# Reading an antibody interface, swap by swap

The target is a DUF2241 domain-containing protein: MSGERDLDKLQRHLAPTLHPETFVYCSFPDFRLPPGLEPICTFREAEGLTAIVEQAAADRVEVPHVFKARMITLTVHSSLEAIGLLASVATSLATAGIPCNAVAAYHHDHLFVPNELADQALSVLHGIATDRASMPTAAR

The starting antibody Fv, numbered sequentially along each chain (H: heavy, L: light, with target residues unprefixed): VH: QVQLQQPGAELVKPGASVRLSCKASGYTFTDYYMYWVRQRPGQGLQSIGGIDPEDGKTNFNERFKTKATLTVDKSSSIAYLQLNSLTSEDSAVYYCTRGQLGSNSGILEYWGQGTLVTVSA VL: DIQMTQTTSSLSASLGDRVTISCRASQDVYGYLNWYQQKPDGTVKLLIYYAKKLHSGVSSRFSGSGSGTDYSLTIKNLEQEDIATYFCQQAFRHSGTFGGGTKLEIK

Every structure, gain, loss and tie described here is a computational estimate, not a measurement.

## CDR-L1 and CDR-H3

Problem: What's the predicted binding verdict on H:G102W/H:S103Y/H:S105Y/L:Y32L?

Solution: Strongly unfavorable. In the starting design, L:Tyr32 lies against Phe28, Pro29 and Pro64 and hydrogen-bonds to the Ser27 backbone, while the three small heavy-chain residues skim the stretch from Pro64 to Phe67. The variant has no reliable placement. Three new rings may crowd that stretch, but their effect cannot be separated from the loss of tyrosine.

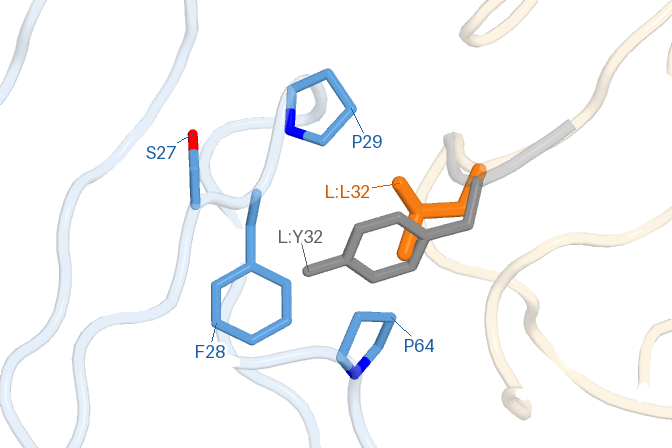
L:Y32L beside Ser27, Phe28, Pro29 and Pro64, with the old side chain gray, the new one orange and target residues blue. In every panel, a dashed line is a polar contact in that particular model; some don't hold up in repeat predictions, and the text doesn't count them.

Problem: Is L:Y30F/L:G31I/L:Y32E/L:A91G expected to be a help, a hindrance or neither for binding?

Solution: A large hindrance. L:Tyr30 normally rests against Arg32 and Pro34, while L:Gly31 and L:Ala91 only graze the target. The variant's binding geometry is uncertain, though putting charged glutamate on the nonpolar patch under L:Tyr32 is a plausible cost.

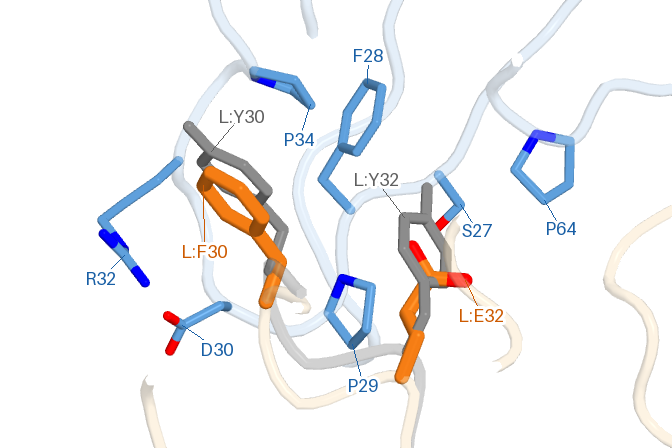
L:Y30F and L:Y32E near Phe28, Pro29, Arg32, Pro34 and Pro64.

Problem: Is H:I107N predicted to bind better, worse or the same as the running best?

Solution: About the same. Neither isoleucine nor asparagine keeps steady contact with the target, which may explain the tolerance. H:Ser105 settles against Pro64 without clear benefit, and the starting design stays.

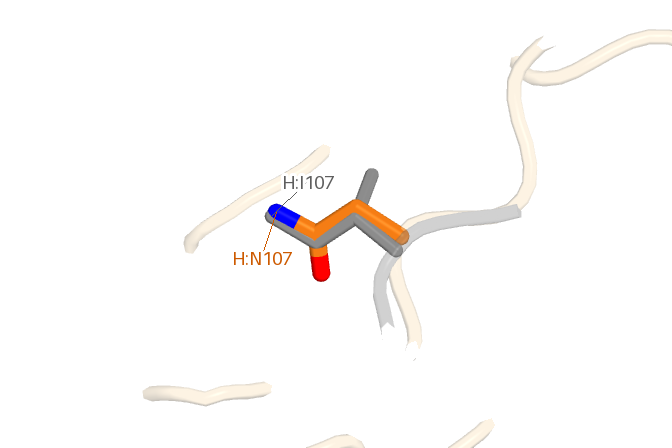
H:I107N, with no target residue close enough to draw.

## CDR-L3 and the neighboring loops

Problem: What's the computed effect of L:G31K/L:R93Y/L:H94W on binding, in brief?

Solution: Sharply negative. L:Arg93 and L:His94 both lean on Glu62, and they hydrogen-bond to the backbones of Val61 and Val63, respectively. Large neutral rings may suit this acidic spot poorly, but there is no trustworthy model of them, or of the lysine added near Asp30.

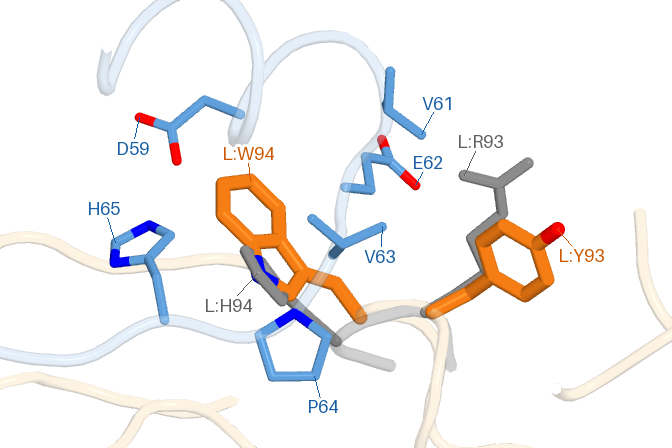
L:H94W and L:R93Y near Val61, Glu62 and Val63.

Problem: What's the modelled binding verdict on L:Y32F?

Solution: Favorable, and this becomes the running best. Phenylalanine keeps the contacts with Phe28, Pro29 and Pro64 and gives up the hydrogen bond to Ser27. Since only the hydroxyl is removed, that bond probably does not repay the cost of taking a polar group out of water.

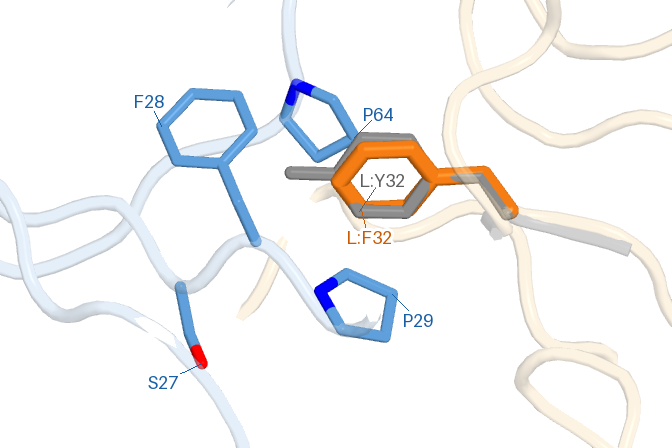
L:Y32F beside Ser27, Phe28, Pro29 and Pro64.

Problem: Does H:K57D/H:E109L/L:G31L/L:F32M help predicted binding, hinder it or do neither?

Solution: It helps, and all four swaps carry forward. H:Asp57 forms a salt bridge with Lys68, where the old lysine had no steady partner. L:Leu31 turns glycine's faint touch on Pro29 and Asp30 into real packing, and flexible, nonpolar L:Met32 keeps phenylalanine's partners. Position H:109 has no steady contact before or after.

Elsewhere, L:His94 nestles against Glu62, while H:Glu54 comes near the like-charged Glu116. The new packing and charge pair plausibly contribute, but no single swap can take the credit.

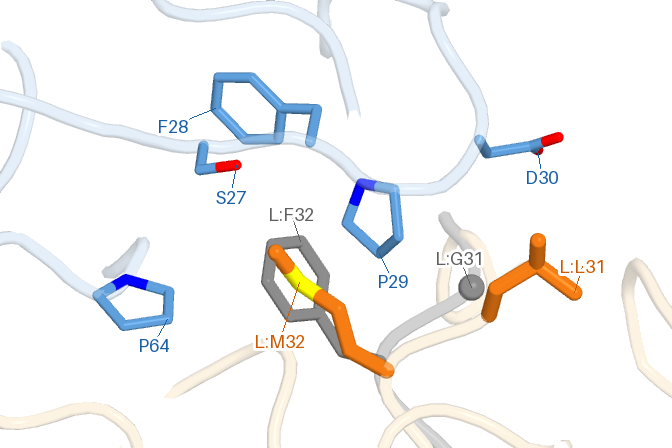
L:F32M and L:G31L near Phe28, Pro29, Asp30 and Pro64.

## Around the target's Arg32 and Pro64

Problem: Is H:D57Y/H:S105L/L:D28E/L:Y30N better, worse or the same as the running best for predicted binding?

Solution: Far worse. The swaps remove the charge paired with Lys68 and the ring covering Asp30, Arg32 and Pro34. They also lengthen Arg32's acidic partner and add bulk near Pro64. Any of these could matter, and the complex is too uncertain to say which.

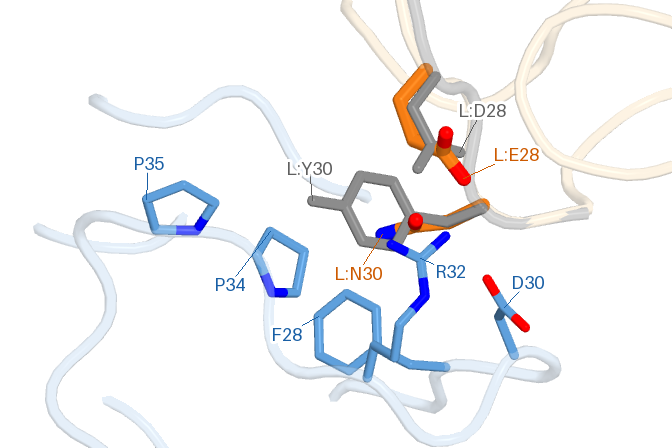
L:Y30N and L:D28E near Asp30, Arg32 and Pro34, with the variant laid onto the earlier design's pose.

Problem: What effect on binding is expected from H:N104L/L:M32V/L:A91I?

Solution: A very negative one. H:Asn104 sits against Pro64 and His65 and hydrogen-bonds to the latter, and leucine's side chain cannot make such bonds. Valine has less reach than L:Met32, while isoleucine may crowd Pro64. These remain guesses, since no dependable bound arrangement emerges.

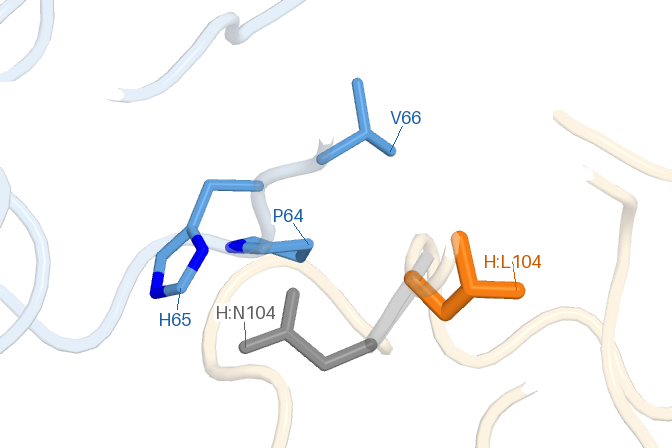
H:N104L beside Pro64, His65 and Val66.

Problem: What's the computed binding verdict on H:S105N/L:M32Y/L:K53T/L:H94Y?

Solution: Unfavorable: weaker predicted binding. Yet H:Asn105 meets Pro64 more fully, L:Tyr32 restores the Ser27 bond, and L:Tyr94 adds hydrogen bonds to Asp59 and His65. On the other side, L:Thr53 drops a faint touch on Glu47 and L:Arg93 loses its packing against Glu62. The contacts alone do not explain the decline.

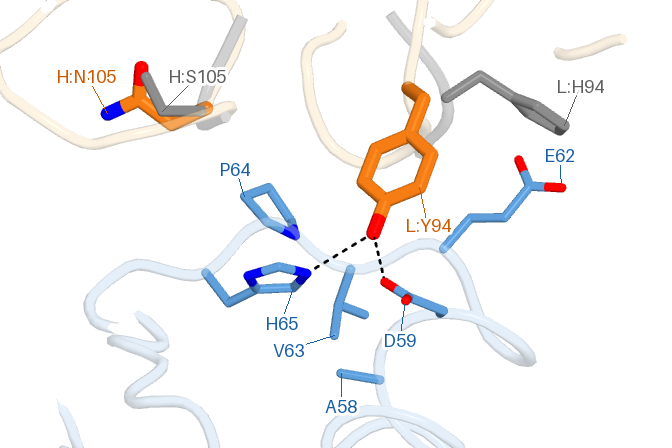
L:H94Y and H:S105N near Asp59, Glu62, Pro64 and His65.

Problem: Is H:G102Y/L:D28Q/L:Y30Q/L:F92R a help, a hindrance or neither for modelled binding?

Solution: A major hindrance. L:Gln28 loses the Arg32 salt bridge, L:Arg92 only brushes the nonpolar Pro34 and Val63 that phenylalanine covered, and H:Asn104 slips off Pro64. L:Gln30 trades ring packing against Arg32 and Pro34 for hydrogen bonds to Asp30 and the Arg32 backbone, while H:Tyr102 gains a backbone bond with Phe67. The new bonds apparently cannot offset the losses.

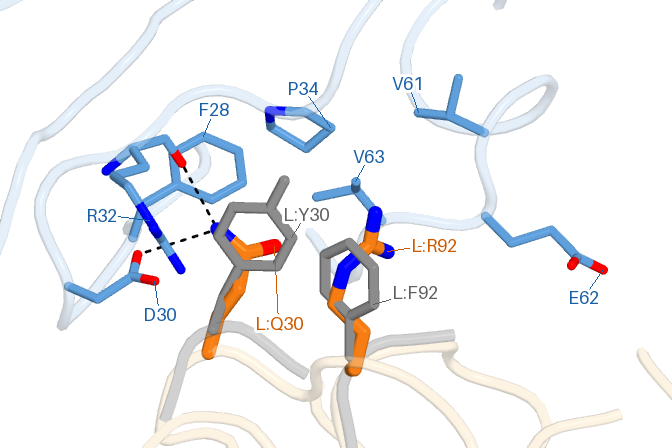
L:Y30Q and L:F92R near Asp30, Arg32, Pro34 and Val63.

## Charged residues around the interface

Problem: Is H:D52N/H:G106P/L:R93K expected to bind better, worse or the same as the running best?

Solution: Better, and all three swaps are kept. L:Lys93 exchanges arginine's bond to the Val61 backbone for a salt bridge with Glu62. H:Asn52 gives up a salt bridge with Lys68, but H:Glu54 no longer sits near Glu116.

H:Pro106 lightly meets Pro64, H:Ser105 rests against it too, and H:Ser103 gains a hydrogen bond to the His65 backbone. Replacing flexible glycine with proline may steady this loop, though no variant isolates that effect.

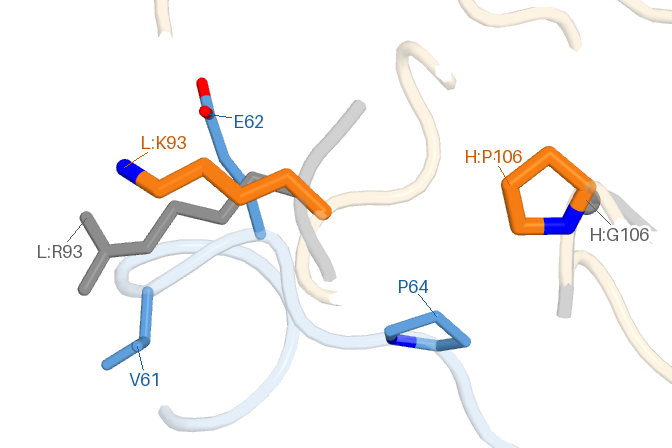
L:R93K and H:G106P near Val61, Glu62 and Pro64.

Problem: What's the predicted effect of H:S103N/L:Y30W/L:L31K on binding?

Solution: Strongly negative. H:Asn103 loses serine's bond to His65 and its snug fit against Val66. L:Lys31 gains a salt bridge with Asp30 but leaves Pro29, L:Trp30 spreads onto Asp30 and Pro35, and L:Asp28 escapes its like-charge encounter with Asp30. With so many apparent gains, the contacts do not readily explain a drop this large.

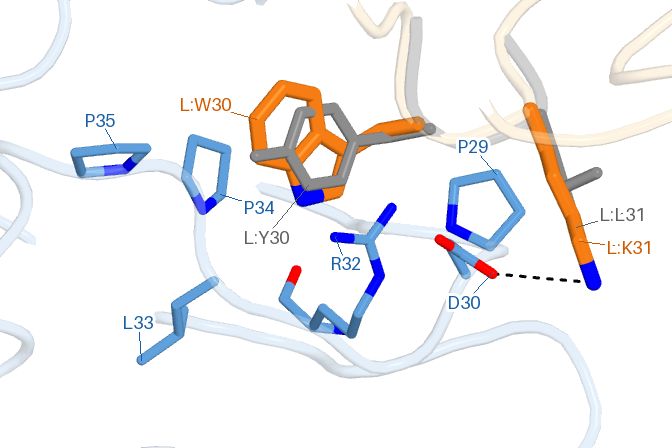
L:Y30W and L:L31K near Pro29, Asp30, Arg32, Pro34 and Pro35.

Problem: What's the expected binding verdict on H:E54G?

Solution: Indifferent: no real change. Neither glutamate nor glycine holds a steady target contact here, so there is probably little to gain or lose. The running best keeps H:Glu54.

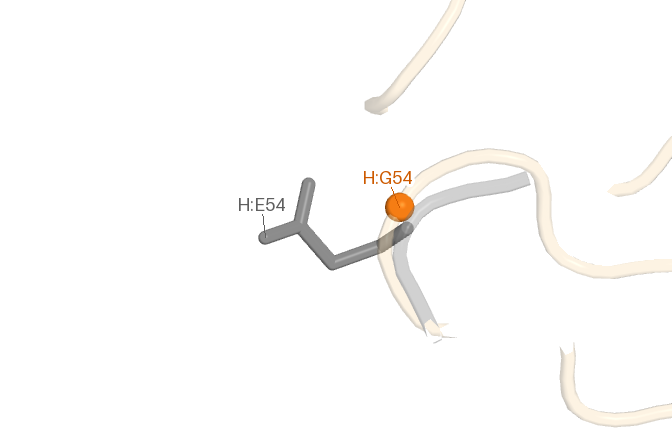
H:E54G, with no target residue near enough to show.

Problem: Does H:S105R/L:Y30W/L:K93E help computed binding, hinder it or do neither?

Solution: It hinders greatly, and the antibody cannot be placed with confidence. L:Glu93 would face Glu62 with a like charge in place of a salt bridge. Arginine may also be too large beside Pro64, and tryptophan may fit Arg32 and Pro34 less well than tyrosine.

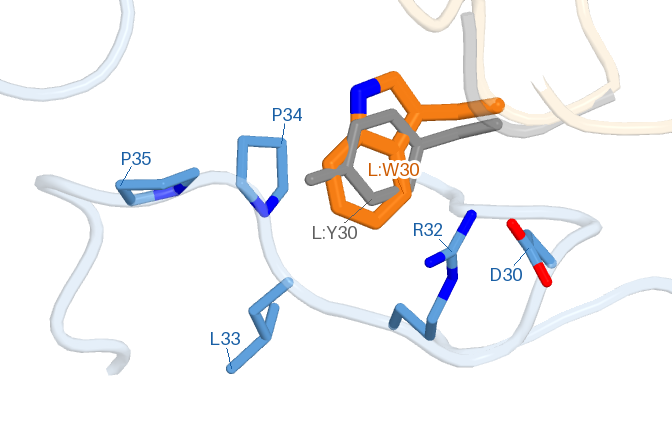
L:Y30W near Asp30, Arg32, Pro34 and Pro35.

## The whole interface

The overall best is H:D52N/H:K57D/H:G106P/H:E109L/L:G31L/L:Y32M/L:R93K. It has a confidently modelled interface and is predicted to bind far better than the start.

Its sequence: VH: QVQLQQPGAELVKPGASVRLSCKASGYTFTDYYMYWVRQRPGQGLQSIGGINPEDGDTNFNERFKTKATLTVDKSSSIAYLQLNSLTSEDSAVYYCTRGQLGSNSPILLYWGQGTLVTVSA VL: DIQMTQTTSSLSASLGDRVTISCRASQDVYLMLNWYQQKPDGTVKLLIYYAKKLHSGVSSRFSGSGSGTDYSLTIKNLEQEDIATYFCQQAFKHSGTFGGGTKLEIK

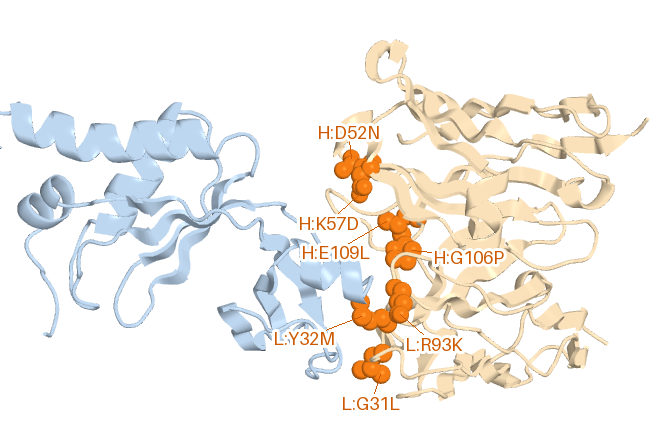
The final complex, with the target pale blue, the binder pale orange and side chains that differ from the start as orange spheres.

The predictions favor nonpolar cover for the target's prolines: L:Leu31, L:Met32 and L:Tyr50 at Pro29, and the rings of L:Tyr30 and L:Phe92 at Pro34. At L:32, phenylalanine beats tyrosine, the only gain traced to a single swap. Along Pro64 to Val66, they favor small polar residues at H:103 to H:105, with H:Ser103 and H:Asn104 bonding to the His65 backbone. Opposite charges complete the interface: L:Asp28 with Arg32, L:Lys93 with Glu62 and H:Asp55 with Lys68.

The warnings are less certain because they come from combined swaps. The predictions disfavor bulky side chains at H:102 to H:105, acids at L:32 or L:93, and replacing L:Tyr30 or L:Phe92, even when new hydrogen bonds appear in return.